# Fitting a minibinder to TsaE

A phenylalanine projects from a loop of the tRNA threonylcarbamoyladenosine biosynthesis protein TsaE. The starting 64-residue minibinder surrounds this ring with two helices and pairs its backbone with the neighbouring target strand.

Target sequence: MNIKISTSNSAETKALGAKLGKLLKAGDCVLLDGELGAGKTTFTQGIASALKIKGDVTSPTFVIAREHKSLSSGPDLVHVDAYRLNTLAEISHLDLVTNIEKAILVVEWGKGLVNDLVAEPIHIKIDHDLNNEFKRDFDISASDSIIKALS

Starting binder: MIFEPGIPLIYYIKDEDAPDELWEEIDRFKKENPDIDSPEAREKAIEIFKKYMPDNIKVYRKPQ

Predicted complex (target, then binder):
């Protein structure tokens, strides 16, 4: 199912990420698509706050995938930036080097590259508003239970 | 995005395996080097990662 949600600033975008993060379970995968600067990392910081991730979650710069430790008994966060990757072979190595079944996987730019990584990923497309530079439009595709909880 | 061949990336880091000093030096390096996508900046960043994690990193270089 799909839902469309708008936010008016970065604080609301982070809060939306936290709302989703509270619904995620170990093994869940979130695919974030949108232009550079659309709010993918801000949304991920919201997820991270809900998971009680130790330290700051920032845009990966030199690293394809970074595993962040949870301070709670809940799942860790694996944050992937697929922006610089062209092939499935480059990203399929994640399954070999991390225990993604026990973590939450968040992949920026992953549409078309990570469809085989998990069976039922949550897809989120983030768009800018042409008339309001602070507004972000989220198109969220997820299970019925997640969509109902976000409504 | 056009991704340039030959520019290195680290495949994967577990934060529990990386000392805090690594991330402090990486953050400082990013502030001192505004062109973080240049081949020179990327090679220097790899040297920083190797300094703190000499046996625990794998480097990806996109084929030419």
């Amino acid at each position: 199912m799909n839902i469309k949600i708008s936010t008016s600033n970065s604080a609301e975008t982070k809060a939306l990420g936290a709302k989703l993060g509270k619904l995620l379970k170990a093994g869940d995968c979130v695919l974030l698509d949108g232009e550079l600067g659309a709010g993918k990392t801000t949304f991920t910081q919201g997820i991270a706050s809900a998971l009680k991730i130790k330290g700051d979650v920032t845009s990966p710069t030199f690293v394809i995938a970074r595993e962040h430790k949870s301070l709670s008994s809940g799942p860790d966060l694996v944050h992937v930036d697929a922006y610089r990757l062209n092939t499935l072979a480059e990203i399929s190595h994640l399954d070999l080097v991390t225990n993604i079944e026990k973590a939450i996987l968040v992949v920026e730019w992953g549409k078309g590259l990570v469809n085989d990584l998990v069976a039922e990923p949550i897809h989120i497309k983030i768009d800018h508003d042409l008339n309001n530079e602070f507004k972000r439009d989220f198109d969220i595709s997820a299970s019925d239970s997640i969509i109902k909880a976000l409504s | 995005m056009i991704f340039e061949p030959g520019i290195p990336l680290i495949y994967y880091i577990k934060d529990e395996d990386a000392p805090d000093e690594l991330w402090e030096e990486i953050d400082r390096f990013k502030k001192e080097n505004p062109d973080i996508d240049s081949p020179e900046a990327r090679e220097k960043a790899i040297e920083i990662f190797k300094k703190y994690m000499p046996d625990n990193i794998k480097v990806y270089r996109k084929p030419q």

All structures and outcomes here are computed predictions rather than laboratory measurements. Each design makes replacements in the working design, the best binder so far, and only improvements carry forward.

## Design 1

Problem: Binder I10 touches target V63 and hydrogen-bonds to the target backbone, while Y60 meets target I64 and E90. Can I10V with Y60H be expected to benefit binding?

Solution: No, the pair is predicted to be detrimental. V10 keeps its contacts, but H60 has no steady partner, so losing the tyrosine's packing may be the cost.

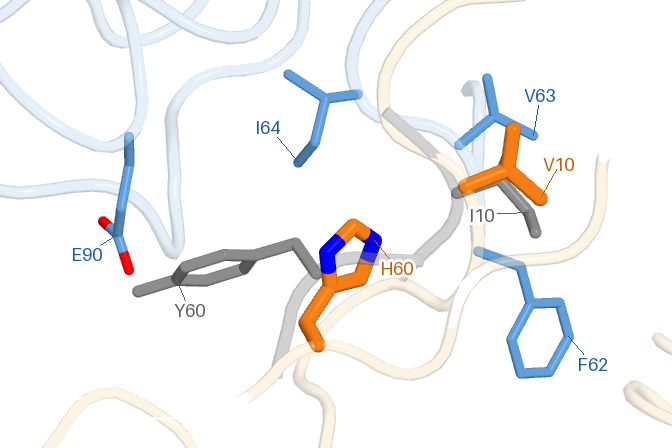
I10V and Y60H, with old side chains gray, new ones orange and target F62, V63, I64 and E90 blue. The close-ups each come from a single predicted structure, whose polar contacts are dashed; the text counts only contacts that most of the models share.

## Design 2

Problem: Binder F3 rests against target R84, and I36 against target T61 and F62. After F3L and I36V, does predicted binding go down?

Solution: No, it goes up, and both replacements are kept. L3 only grazes target R84, V36 keeps its partners, and binder R42 gains packing against target R84. Smaller side chains may let their neighbours settle closer.

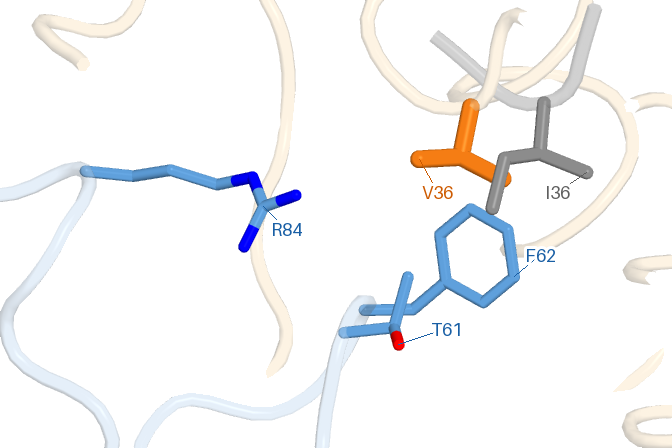
I36V beside target T61, F62 and R84.

## Design 3

Problem: Binder I13 touches target V63 and pairs with the backbone of target A65 and E67; binder K62 brushes target N86 and E90. Is a gain, a loss or no change predicted from I13V with K62E?

Solution: A loss. V13 keeps the same partners, and E62 merely skims target R84. Valine, one carbon smaller, may fill the space less well.

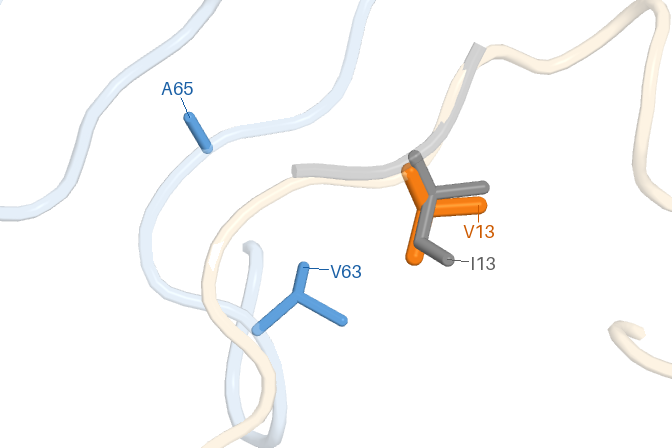
I13V beside target V63 and A65.

## Design 4

Problem: Binder helix residues A45 and F49 both touch target F62, and F49 also meets target V63. Would A45L with F49Y make modelled binding worse or better?

Solution: Much worse. L45 still meets the target ring, but Y49 leaves it and hydrogen-bonds to the backbone of target T61. The added bulk probably crowds the pocket.

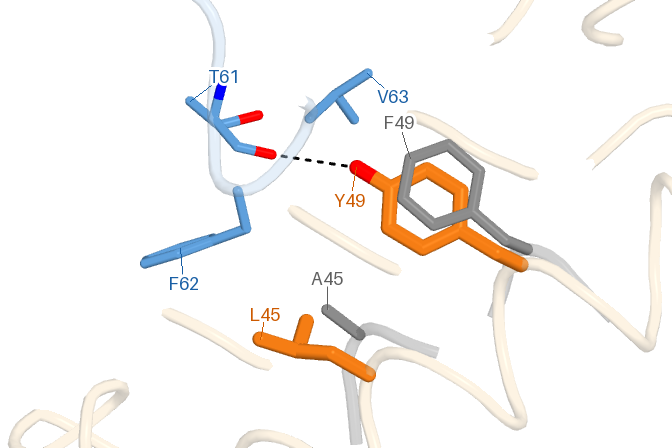
A45L and F49Y around target T61, F62 and V63.

## Design 5

Problem: Binder I13 lies against target V63, and D15 forms a salt bridge with target R66. Is I13N with D15Q predicted to improve on the working design?

Solution: No, it is a large step backward, and the binder cannot be placed reliably. Removing a hydrophobic contact and a charge pair together plausibly undermines the strand pairing.

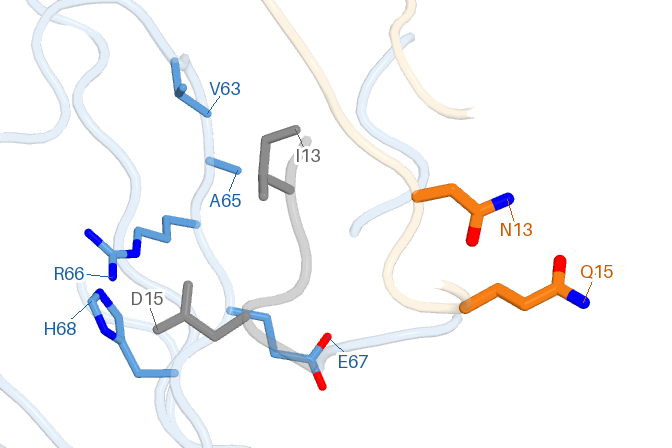
I13N and D15Q laid onto the earlier design's pose, near target V63, R66 and E67.

## Design 6

Problem: Binder L3 grazes target R84, while D15 bridges to target R66 and bonds to the backbone of target E67. Is L3I with D15P expected to keep, gain or lose binding?

Solution: It is likely to lose binding. I3 has no steady contact, and P15 only rests against target E67. Proline has neither a charge nor a backbone NH, which may explain the result.

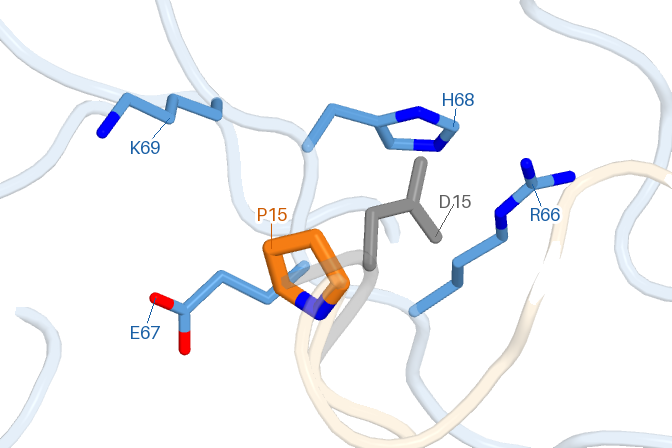
D15P beside target R66, E67 and H68.

## Design 7

Problem: Binder M1 touches and hydrogen-bonds to target Y83, and L9 contacts target F62, I64 and R84. Can M1Q with L9I be regarded as beneficial for predicted binding?

Solution: Yes, and both join the working design. Q1 keeps the backbone hydrogen bond, while I9 exchanges target R84 for V63. Branching nearer the backbone may suit this hydrophobic stretch, though neither replacement is tested alone.

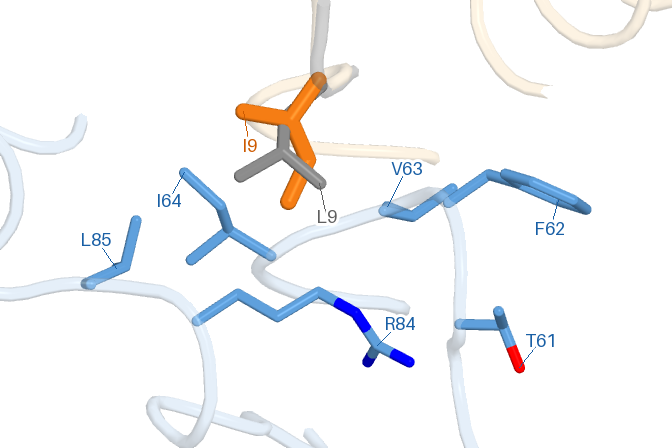
L9I among target F62, V63, I64 and R84.

## Design 8

Problem: Binder E16 forms a salt bridge with target K69; R42 touches target F62 and bonds to the backbone of target T61. After E16D and R42I, does predicted binding fall?

Solution: Yes, sharply. D16 touches target K69 without the bridge, and I42 scarcely reaches target F62. The lost polar bonds probably outweigh any relief from removing a positive charge near target R84.

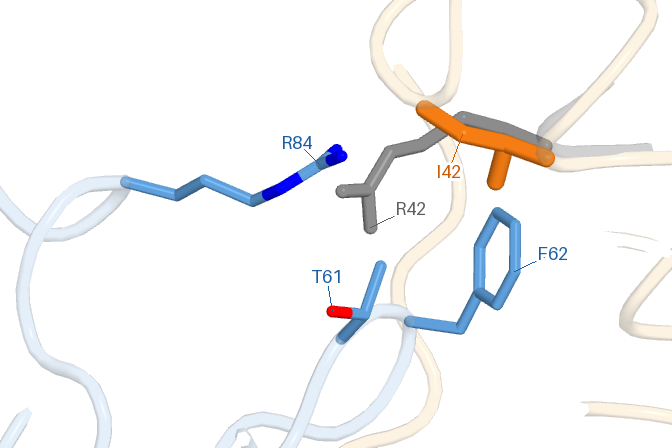
R42I beside target T61, F62 and R84.

## Design 9

Problem: Binder Y12 touches target A65 and hydrogen-bonds to target E67, while A41 just reaches target F62. Gain, loss or no change in modelled binding from Y12M with A41V?

Solution: A gain, and both carry forward. M12 keeps only target A65, while V41 sits against target F62. Fuller enclosure of the ring may help, but the flexible methionine could also contribute.

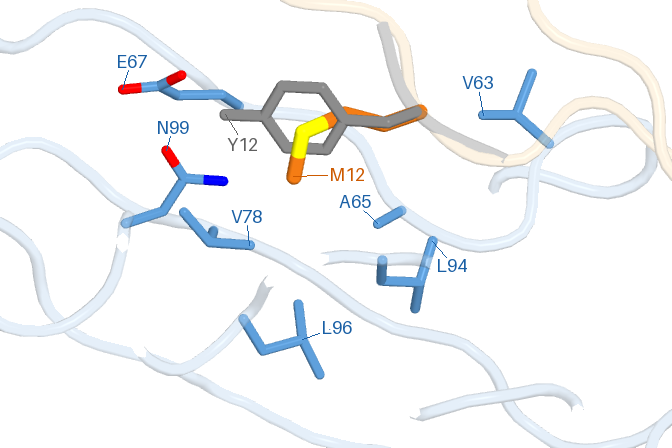
Y12M near target A65, E67 and V78.

## Design 10

Problem: Binder I26 lies against target F62, and K58 brushes target H93. Would I26L with K58R make predicted binding worse or better?

Solution: Worse. R58 gains a salt bridge with target D95, but L26 nearly loses the target ring. A peripheral charge pair apparently cannot repay looser central packing.

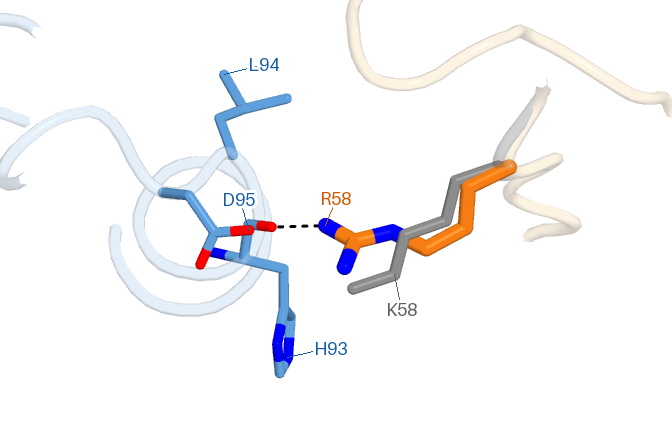
K58R beside target H93, L94 and D95.

## Design 11

Problem: Binder M12 contacts target A65, and F49 covers target F62 and V63. Is M12V with F49N predicted to be an improvement?

Solution: No, it is a long step backward, with no dependable model of the complex. A small polar asparagine probably leaves a gap in the hydrophobic pocket, although the valine may share responsibility.

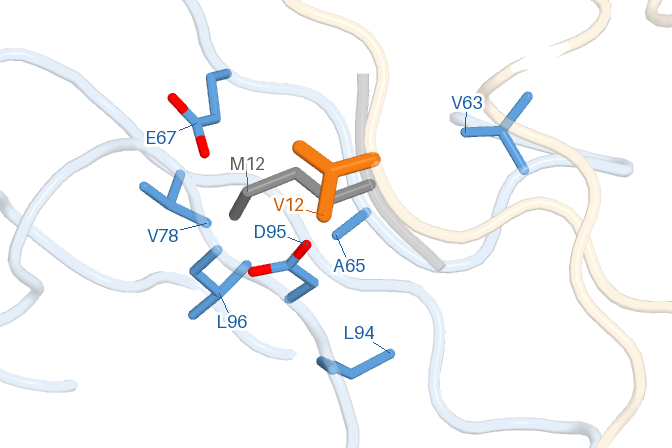
M12V near target A65, V78 and L94.

## Design 12

Problem: Binder I13 meets target V63, and V36 meets target T61 and F62. Should I13L with V36I be expected to keep, gain or lose binding?

Solution: It is likely to lose a great deal. Both positions keep their partners, but binder Q1, I9 and D15 each lose a contact. Leucine favors strands less than isoleucine does and may disturb the pairing; V36I also undoes an earlier replacement.

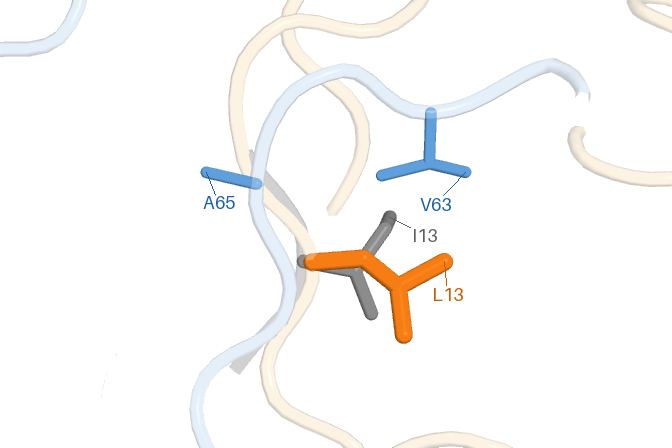
I13L beside target V63 and A65.

## Design 13

Problem: Binder M12 touches target A65, and Y60 hydrogen-bonds to target E90. Can M12W with Y60H be expected to benefit binding?

Solution: No, the pair is predicted to be strongly detrimental. W12 additionally reaches target V78, L94, L96 and N99, but H60 loses the hydrogen bond and binder I9 leaves target F62 and V63. The bulky indole may lever the binder away from the central ring.

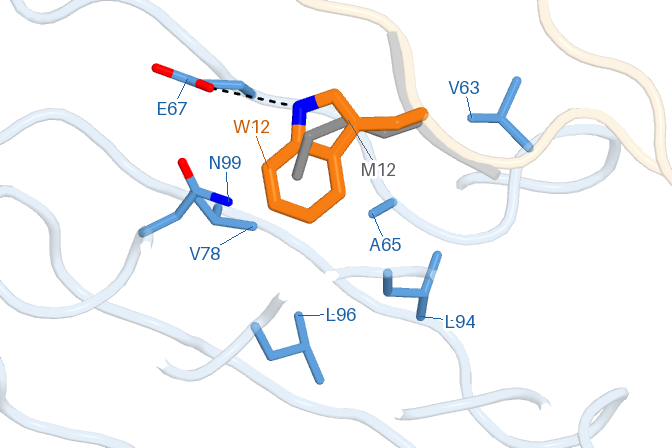
M12W among target A65, V78, L94, L96 and N99.

## Design 14

Problem: In the binder's strand, I13 touches target V63 and K14 touches target E67. After I13E and K14R, does computed binding go down?

Solution: Yes, steeply, and the binder shifts. E13 only skims target E67 and V97, while R14 takes up a backbone bond to target E67. A charge is probably poorly tolerated against hydrophobic target V63.

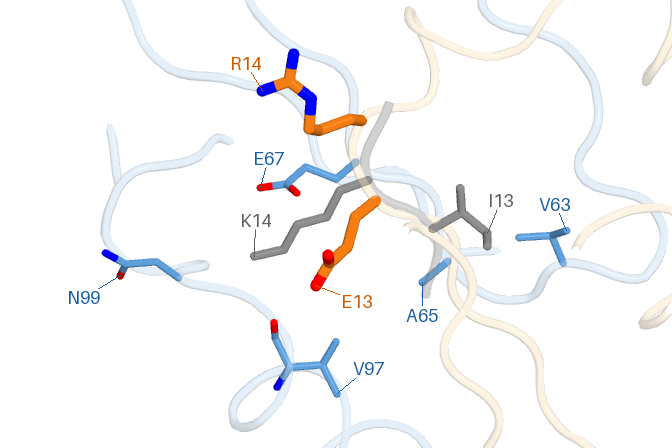
I13E and K14R near target V63, E67 and V97.

## Design 15

Problem: Binder I9 spans target F62, V63 and I64, and V41 touches target F62. Is a gain, a loss or no change predicted from I9L with V41A?

Solution: A loss. L9 gives up target V63, and A41 hardly reaches the ring. This double reversal suggests that at least one of I9 and V41 contributes to the earlier gains.

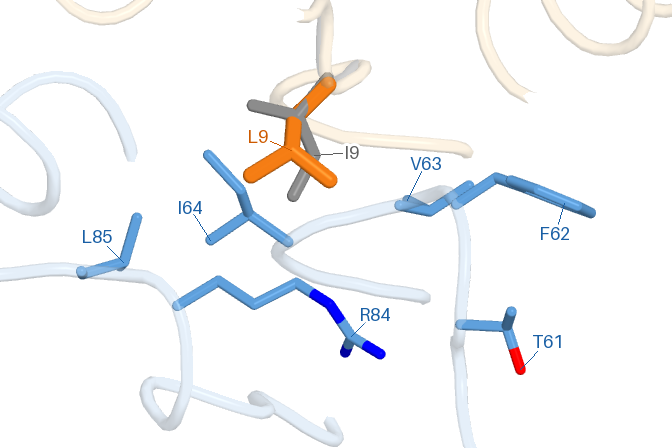
I9L beside target F62, V63 and I64.

## Design 16

Problem: Binder Y11 contacts target I64 and H93, and I13 contacts target V63. Would Y11F with I13L make modelled binding worse or better?

Solution: Far worse. F11 adds target L94 and L13 keeps its partners, but binder V41 loses target F62 and binder Y60 loses target E90. A second large drop involving I13L casts suspicion on leucine's shape, though its own contacts do not explain it.

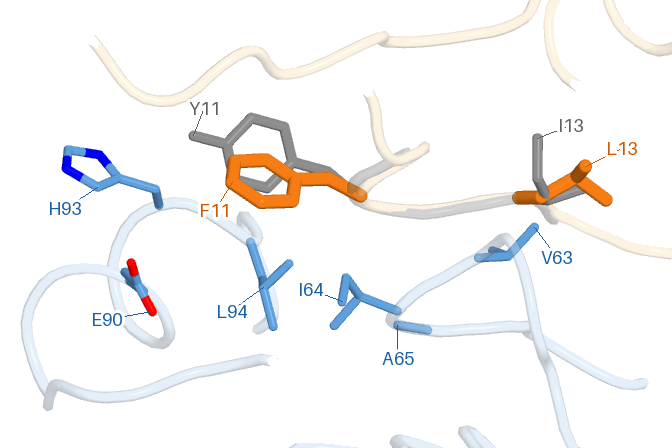
Y11F and I13L near target V63, I64, H93 and L94.

## Design 17

Problem: Binder K30 and R42 each hydrogen-bond to target T61 and touch target F62. Is K30E with R42K predicted to improve on the working design?

Solution: No, it is a major step backward. E30 holds target T61 but loses the ring, while K42 holds the ring but loses its hydrogen bond. Lysine's longer hydrocarbon stem at 30 and arginine's branched donor group at 42 may both matter.

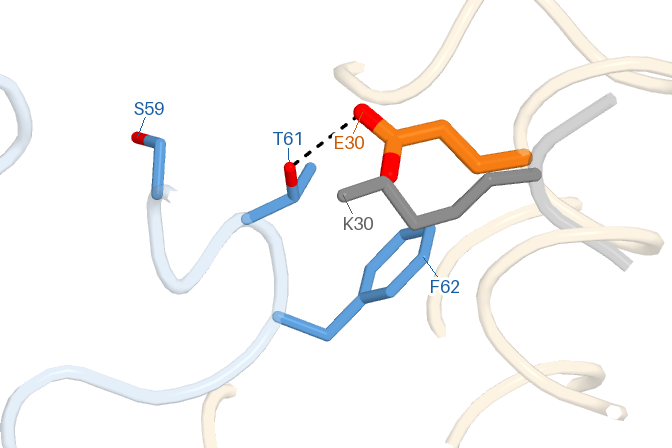
K30E beside target S59, T61 and F62.

## Design 18

Problem: Binder I2 rests on target L85 and N86, and L3 touches target R84 and pairs with its backbone. Is I2Y with L3Y expected to keep, gain or lose binding?

Solution: It is likely to lose heavily. Y2 only brushes the target loop, and Y3 touches target R84 without the backbone bond. Two aromatic rings may be too bulky to lie close here.

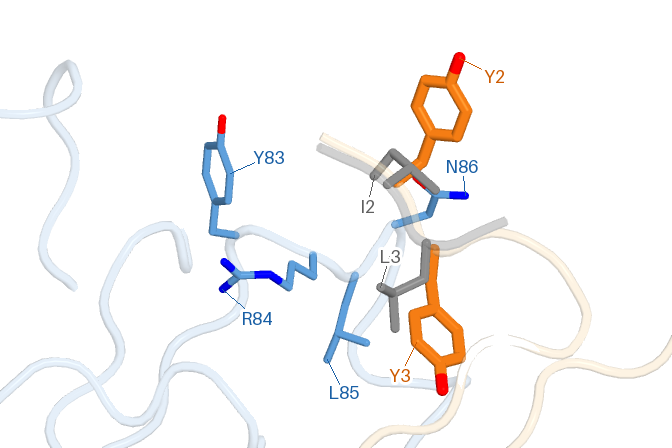
I2Y and L3Y along target Y83, R84, L85 and N86.

## What TsaE wants from a binder

Design 9 is the best overall and is predicted to bind far better than the start. It carries M1Q, F3L, L9I, Y12M, I36V and A41V.

Final binder: QILEPGIPIIYMIKDEDAPDELWEEIDRFKKENPDVDSPEVREKAIEIFKKYMPDNIKVYRKPQ

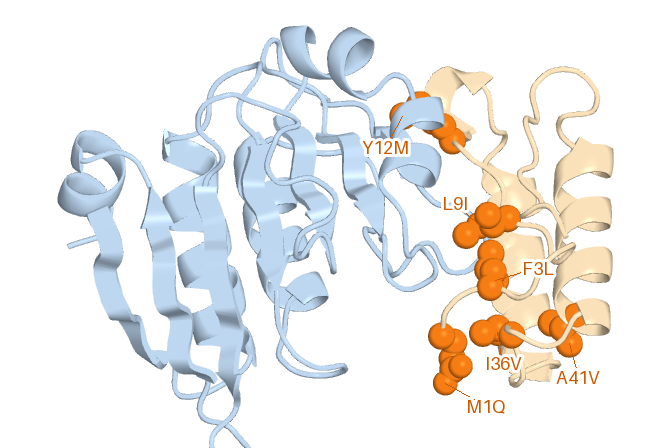
The final complex, with the target pale blue, the binder pale orange and side chains that differ from the start as orange spheres.

The predictions favor a snug hydrophobic pocket around target F62, lined by binder I9, I26, F29, V36, V41, A45 and F49. At its rim, binder K30 and R42 supply long stems for packing and hydrogen bonds to target T61.

They also favor backbone pairing along binder positions 10 to 15, with isoleucine at 13, a moderate side chain such as methionine at 12, and acidic D15 and E16 facing target R66 and K69. At the edges, aliphatic binder residues at 2 and 3 suit the target's R84 loop, and binder Y60 reaches target E90.

Because replacements come in pairs, these individual preferences are inferences. Taken together, the predictions argue against crowding or loosening the pocket, putting polar groups against target V63, placing proline at binder position 15, and trading central packing for peripheral contacts.